Researcher: A lysine on one of the target's helices lies where both antibody chains meet, with a binder aspartate and a binder arginine close by. The target is a DUF1456 domain-containing protein from Pasteurellaceae, and the binder is an antibody Fv.

Target: MDKNTIFAKLFRLTPFSYDIPSFIELMAKSGYSVTKSQINCWQRREGTEKSRPVPDFVFEVIFSYLFERKVKGLEIIPRFEEKNE

Starting design: VH: QVQLVESGGGVVRPGRSLRLSCAASGFTDDPPIMNWVRQAPGKGLEWVAYIITAGDIKYYRDSVKGRFTISRDDSKNTLYLQMNSLRTEDTAVYYCARLEREPDPSGFIPSLTYVWGLGTTVTVSS VL: DIVMTQSPLSLSVTPGEPASISCRSSQSLYNIYYPSDVDWYLQKPGHSPQLLIYLTSKRASGVPDRFSGSGSGTEYTLKISRVEAEDVGVYYCMQDLPGTRTFGQGTKLEIK

Predicted starting complex, target first:
Amino acid sequence: MDKNTIFAKLFRLTPFSYDIPSFIELMAKSGYSVTKSQINCWQRREGTEKSRPVPDFVFEVIFSYLFERKVKGLEIIPRFEEKNE
Amino acid sequence: QVQLVESGGGVVRPGRSLRLSCAASGFTDDPPIMNWVRQAPGKGLEWVAYIITAGDIKYYRDSVKGRFTISRDDSKNTLYLQMNSLRTEDTAVYYCARLEREPDPSGFIPSLTYVWGLGTTVTVSS
Amino acid sequence: DIVMTQSPLSLSVTPGEPASISCRSSQSLYNIYYPSDVDWYLQKPGHSPQLLIYLTSKRASGVPDRFSGSGSGTEYTLKISRVEAEDVGVYYCMQDLPGTRTFGQGTKLEIK
């Protein structure tokens, strides 16, 4: 399993896959500027057209987010509530 | 070394407009988030707005929505605050700032820099 | 709008004695997208604010270990175990939920 496939599966477990702007904000608050185009390229399997390898810092930020949830006594993988307003 | 310098403040009557500028220098990369924060004379700090430079995502405090617009000129590394329909309660020193938190101490993310400008004074009076 | 309410608004402390400042949010600062926290800033007279505590309990670089933070949900506290003369200024809590930031009103700390 390549890193892009791992990222795509991990990303889908988070609420950020429903709301790309919220992921961009998470990355920005961690000091990294990322775009929607980059996020889309990282979800494509390596070696395919328009794929780009996911940088290591992306995993660092996501795992830090999940770890912080555990430290705060929250569910590590948040339950997705389809509450569209 | 990182520097933020604001300009464009002044004395205006209610209902008028001002445009504040913030020139950034010494950054190695574009800051991911830039803020405007204000402080009325003798009062506390009040966040006004921030922009996430990636994706041009903007947020405002409720009391300024629809009147103020935060923006950034990508080519000039300059942050702006367009202030329309000014009110007396907008009287304050306005700061531009980076307010990103330091990363988790696990060491995964480099230290972030908290930087405040010197401020520019806006006075709205009759 | 999330309101951050600080208590007390003014504090006069004998050097070497402890101090405690509380901050209460109008709603829980936890959310599903991005767990939020409270940061603490000190604004010394005539200076720009400086970060003391981030993520509720983590000290910023160069901040002495006499400063500590704690809290969860709606209640957050900054403690100074032994106040020193250089601690004079106004302390602010700040919430940092996605898409918003709110400072408390400030707590002025003075030396007796």

Modeller: That lysine is K29, salt-bridged to VL D96. Numbering is sequential along each chain, and residues without a VH or VL label are the target's. All structures and outcomes here are computed predictions, untested by experiment. Each step alters the template, meaning the best design so far.

Researcher: What does VL P35K do?

Modeller: Predicted binding is far weaker. The proline rests against Y65, R69 and K72, whereas the variant has no reliable pose. A lysine may be repelled by those basic neighbours, and it may loosen the loop.

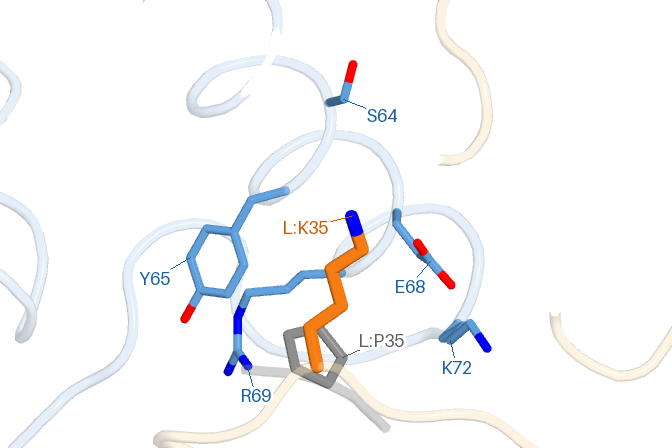
VL P35K near Y65, R69 and K72, with the old side chain gray, the new one orange and target residues blue. Here and below, any dashes link polar atoms that lie close in one sampled model; the text counts only contacts that most of the models share.

Researcher: And VH I33Q/E100D?

Modeller: The pair is far inferior by the score. VH I33 lies against A28 and K29, which VH E100 only grazes. The variant cannot be placed confidently; lost hydrophobic packing is one possible cause.

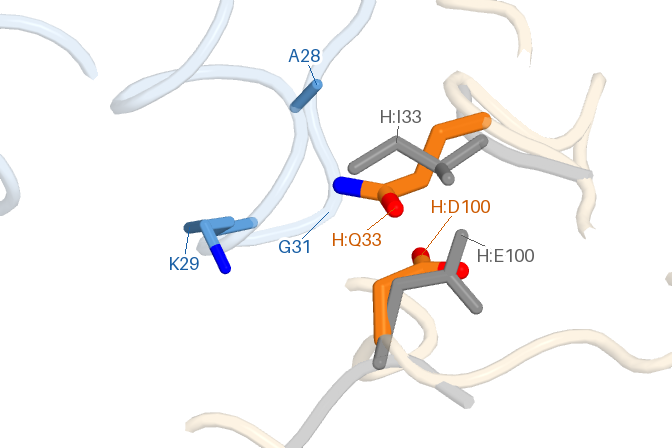
VH I33Q/E100D beside A28, K29 and G31.

Researcher: How about VH I52S/L112D with VL S36E?

Modeller: Predicted binding is much weaker, with no dependable pose. In the template, VH I52 leans on E25, VL S36 brushes K72, and VH L112 has no lasting target contact. Serine may give up useful packing, but any of these swaps could be responsible.

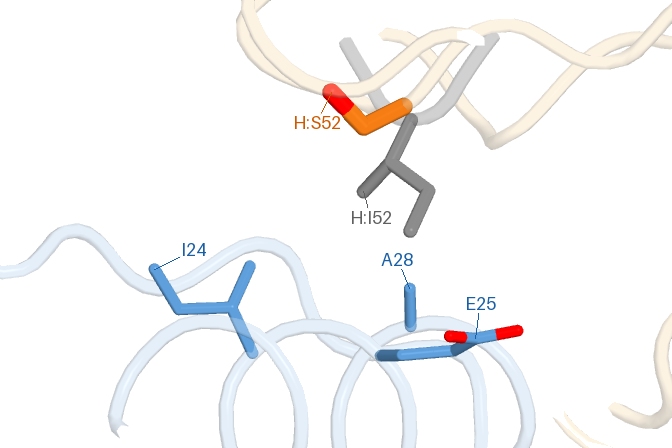
VH I52S, overlaid on the earlier pose, near I24, E25 and A28.

Researcher: What comes of VH A54L/I109L with VL L97I?

Modeller: By the score, it is far inferior. VH A54 originally meets S33, VH I109 meets Y32, and VL L97 skims K29. All stay hydrophobic, yet no convincing complex emerges, which suggests a problem of shape.

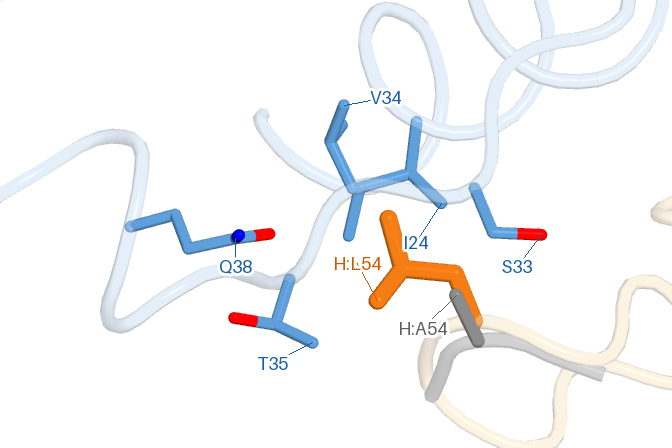
VH A54L, overlaid on the earlier pose, near S33, V34 and T35.

Researcher: And VL I32S?

Modeller: Predicted binding is stronger, and this becomes the template. The isoleucine touches P78 and makes a backbone hydrogen bond to Y65, while serine merely grazes R69. However, VL Y33 gains a hydrogen bond to S22, a backbone bond to R69 and contact with P78. A smaller residue may let CDR-L1 settle differently, outweighing some packing lost by VL P35 and VL D96.

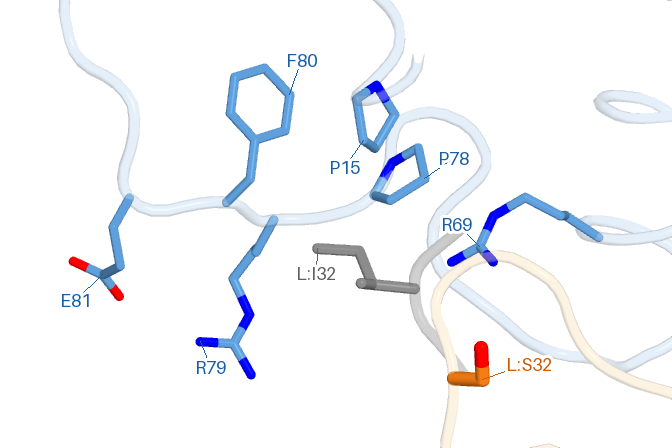
VL I32S near P15, R69 and P78.

Researcher: What about VH I33V with VL Y30I?

Modeller: That step is far inferior by the score. Valine keeps the A28 contact but loses K29. VL Y30 lies against K72 and L74, whereas isoleucine hardly reaches L74, and VL P35 trades both those partners for Y65. The smaller side chains probably cover too little surface.

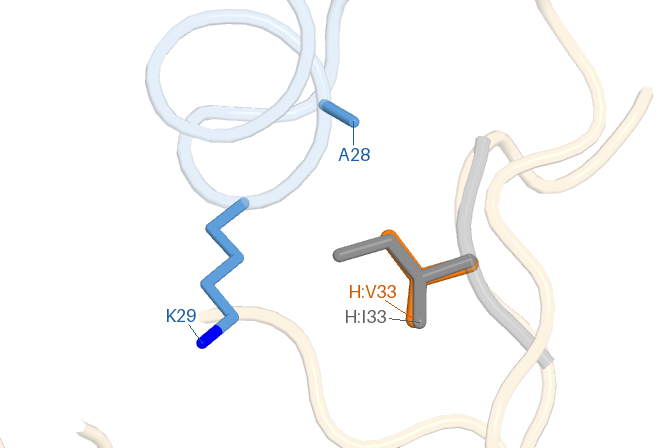
VH I33V beside A28 and K29.

Researcher: How does VL Y33R/Y34G fare?

Modeller: It is superior by the score and is carried forward. Arginine gives up the tyrosine's packing on P15, F16 and P78, but turns a hydrogen bond with D19 into a salt bridge and reaches F80. Glycine sheds the other ring's contacts with E25 and L26, and its backbone bonds to Y65 and R69. Charge pairing and a more pliable backbone could both help; the step doesn't separate them.

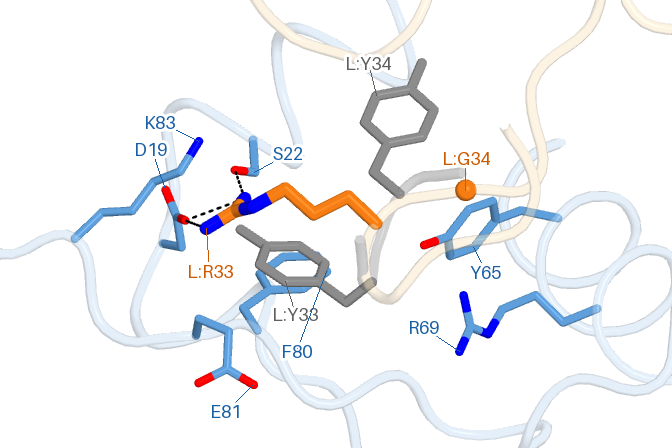
VL Y33R/Y34G among D19, S22, Y65, R69 and F80.

Researcher: And VH D29G/P32L/G55D?

Modeller: Predicted binding is stronger, making this the template. Leucine touches G31 and S33, where proline touches A28 and G31. VH D55, unlike the glycine, engages the target, resting on T35 and hydrogen-bonding to the K36 backbone. VH position 29 has no steady contact either way. VH I33 and VH Y50 let go of K29, while VL S32 picks up Y65 and P78. The extended footprint may explain the gain, though no single swap can be credited.

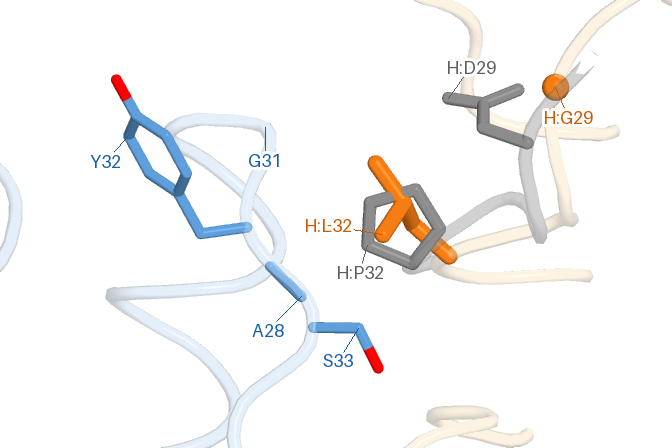
VH D29G/P32L with A28, G31, Y32 and S33.

Researcher: What does VH F108T with VL Y30E/D96N give?

Modeller: Far weaker predicted binding, and no trustworthy pose. The swaps remove the ring that covers K72 and L74 and the charge that pairs with K29, so either loss could matter. VH F108 has no stable target contact to lose.

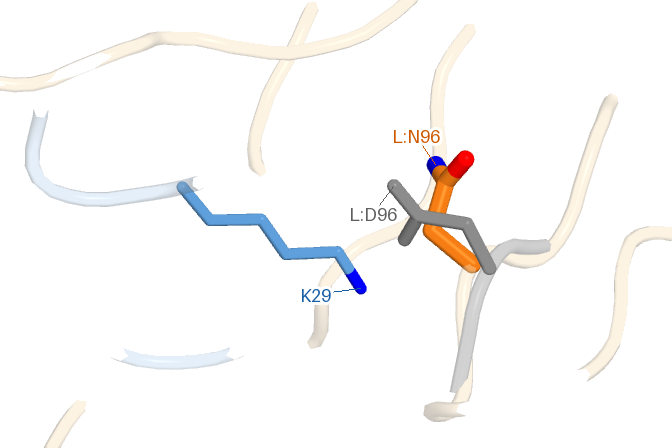
VL D96N, overlaid on the earlier pose, beside K29.

Researcher: And VL D96N alone?

Modeller: It is far inferior by the score, with the binding pose unresolved. Aspartate holds K29 through a salt bridge and a backbone hydrogen bond. Asparagine is similar in size but neutral, so the charge appears important. This swap could suffice to explain the previous step.

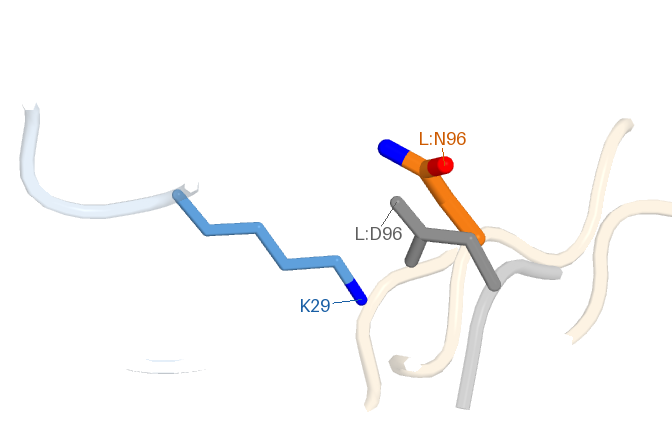
VL D96N and K29, superimposed on the earlier pose.

Researcher: What about VH I52F with VL G34A/L97D?

Modeller: Predicted binding is much weaker. In the template, VH I52 presses on E25, VL L97 brushes it, and the VL G34 backbone bonds to R69. The variant has no clear placement, so crowding, or repulsion between the new aspartate and E25, remains conjecture.

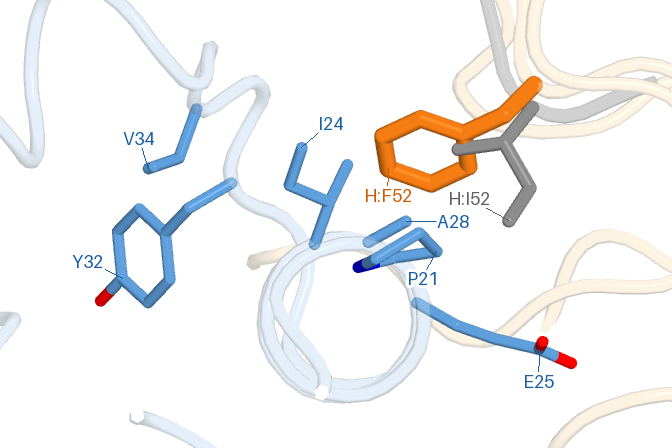
VH I52F, overlaid on the earlier pose, near I24, E25 and A28.

Researcher: How does VH L32T fare?

Modeller: By the score, it is far inferior. Threonine replaces leucine's packing on G31 and S33 with an A28 contact and a hydrogen bond to S33. Despite new contacts nearby, VH I52 loses E25 and VH I57 loses I24. The added bond apparently fails to repay the lost packing.

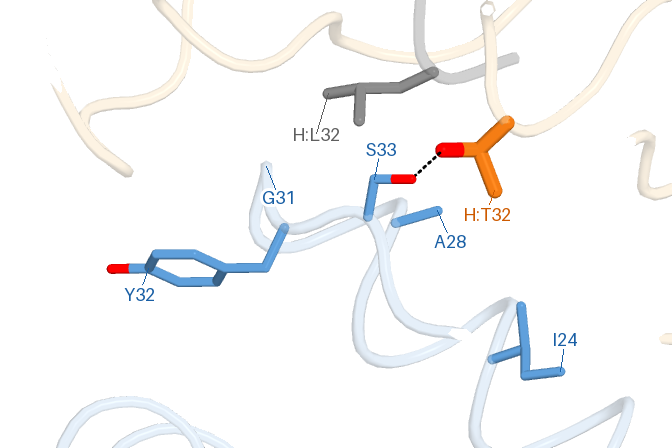
VH L32T near A28, G31 and S33.

Researcher: And VH F108T with VL R33I?

Modeller: Binding is predicted to be far weaker, and no pose is credible. In this template, VL R33 lies on F16 and bridges to D19 and E81. Isoleucine cannot pair with those acids, which is the likelier cause, although the VH swap could act indirectly.

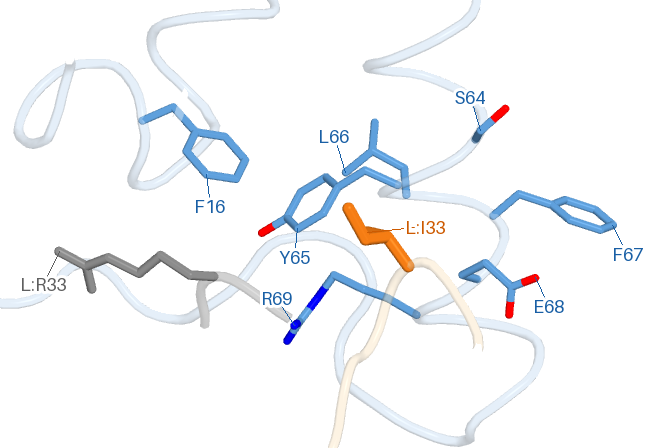
VL R33I, overlaid on the earlier pose, near F16, Y65 and R69.

Researcher: What comes of VH L32V/Y50D with VL R33K?

Modeller: The combination is far inferior by the score. VH Y50's hydrogen bond to E25 gives way to an acid facing an acid, which is probably costly. Lysine keeps the D19 bridge but not the one to E81, and valine touches A28 instead of G31 and S33.

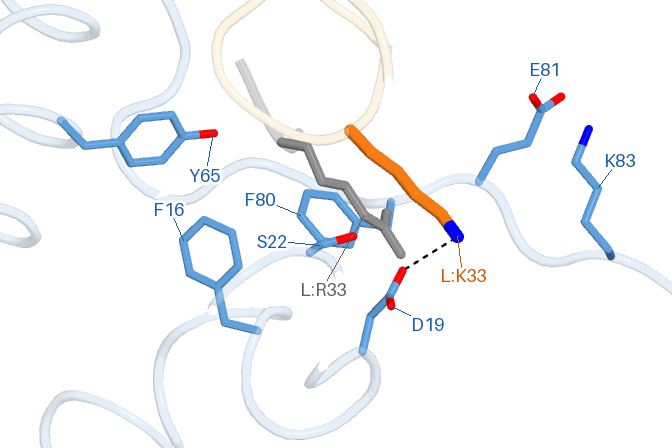
VL R33K among F16, D19, F80 and E81.

Researcher: How about VH I33P/D55F?

Modeller: Predicted binding is much weaker, with no settled pose. VH I33's contact with A28 and VH D55's with T35 and K36 are at stake. Proline may distort CDR-H1, and a phenyl ring cannot replace a carboxylate as a hydrogen-bond acceptor.

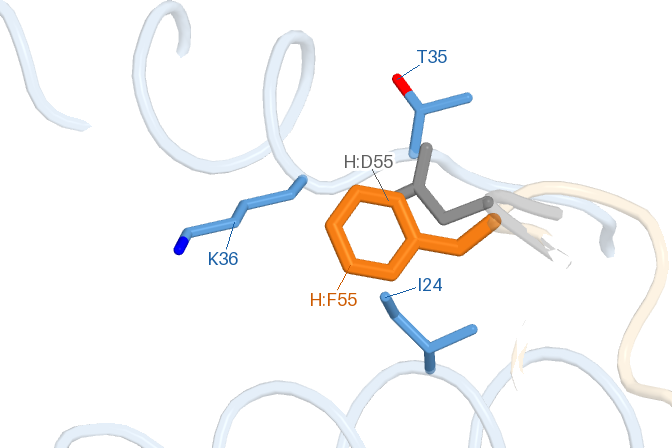
VH D55F near I24, T35 and K36.

Researcher: And VL G34L/D96N?

Modeller: This pair is far inferior by the score. Leucine reaches F16, S22 and L26, but glycine's backbone bond to R69 disappears, as do backbone bonds from VL N31 and VL S32. Asparagine keeps the backbone bond to K29 without the salt bridge. Since VL D96N is damaging alone, leucine's share is uncertain.

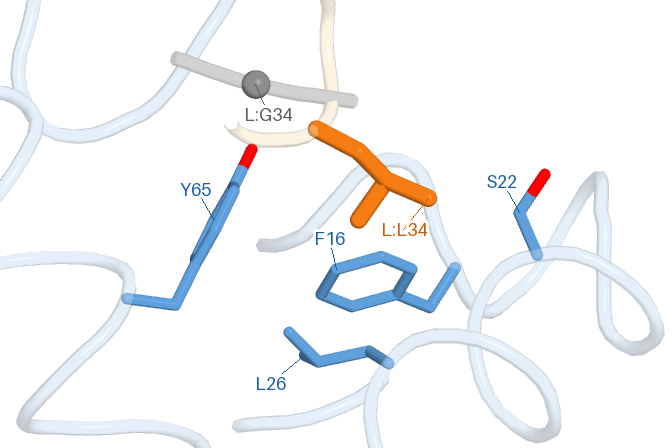
VL G34L among F16, S22, L26 and Y65.

Researcher: Which design is best overall?

Modeller: The one carrying VH D29G/P32L/G55D and VL I32S/Y33R/Y34G. Its predicted binding is far stronger than the starting design's, and its interface is modelled with confidence.

Final design: VH: QVQLVESGGGVVRPGRSLRLSCAASGFTGDPLIMNWVRQAPGKGLEWVAYIITADDIKYYRDSVKGRFTISRDDSKNTLYLQMNSLRTEDTAVYYCARLEREPDPSGFIPSLTYVWGLGTTVTVSS VL: DIVMTQSPLSLSVTPGEPASISCRSSQSLYNSRGPSDVDWYLQKPGHSPQLLIYLTSKRASGVPDRFSGSGSGTEYTLKISRVEAEDVGVYYCMQDLPGTRTFGQGTKLEIK

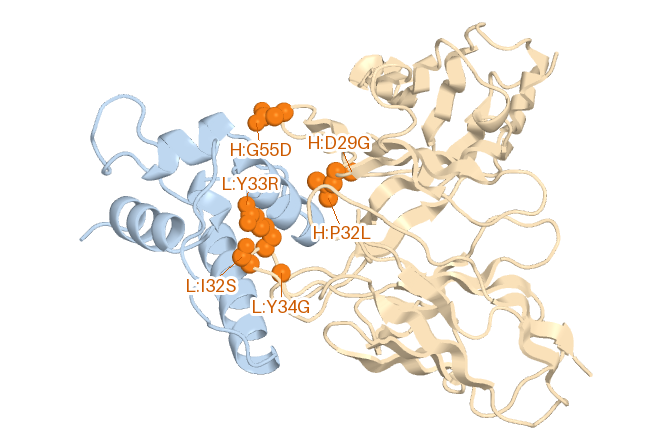
The final complex, with the target pale blue, the binder pale orange and side chains changed from the start as orange spheres.

Researcher: What does this target want from a binder?

Modeller: The predictions favor matched charges, most clearly an acid at VL 96 facing K29, and leucine over threonine at VH 32, against G31 and S33. In CDR-L1 they favor a small serine at VL 32 and proline at VL 35.

Grouped swaps give less certain support to arginine at VL 33 for D19 and E81, glycine at VL 34 for backbone bonding to R69, and aspartate at VH 55 for the K36 backbone. The same caution applies to tyrosine at VL 30 over K72 and L74, tyrosine at VH 50 by E25, and isoleucines at VH 33 and VH 52 against A28 and E25.

Avoid neutralizing K29's partner, adding positive charge beside R69 and K72, placing acids near E25, or trimming the VH side chains that supply hydrophobic packing.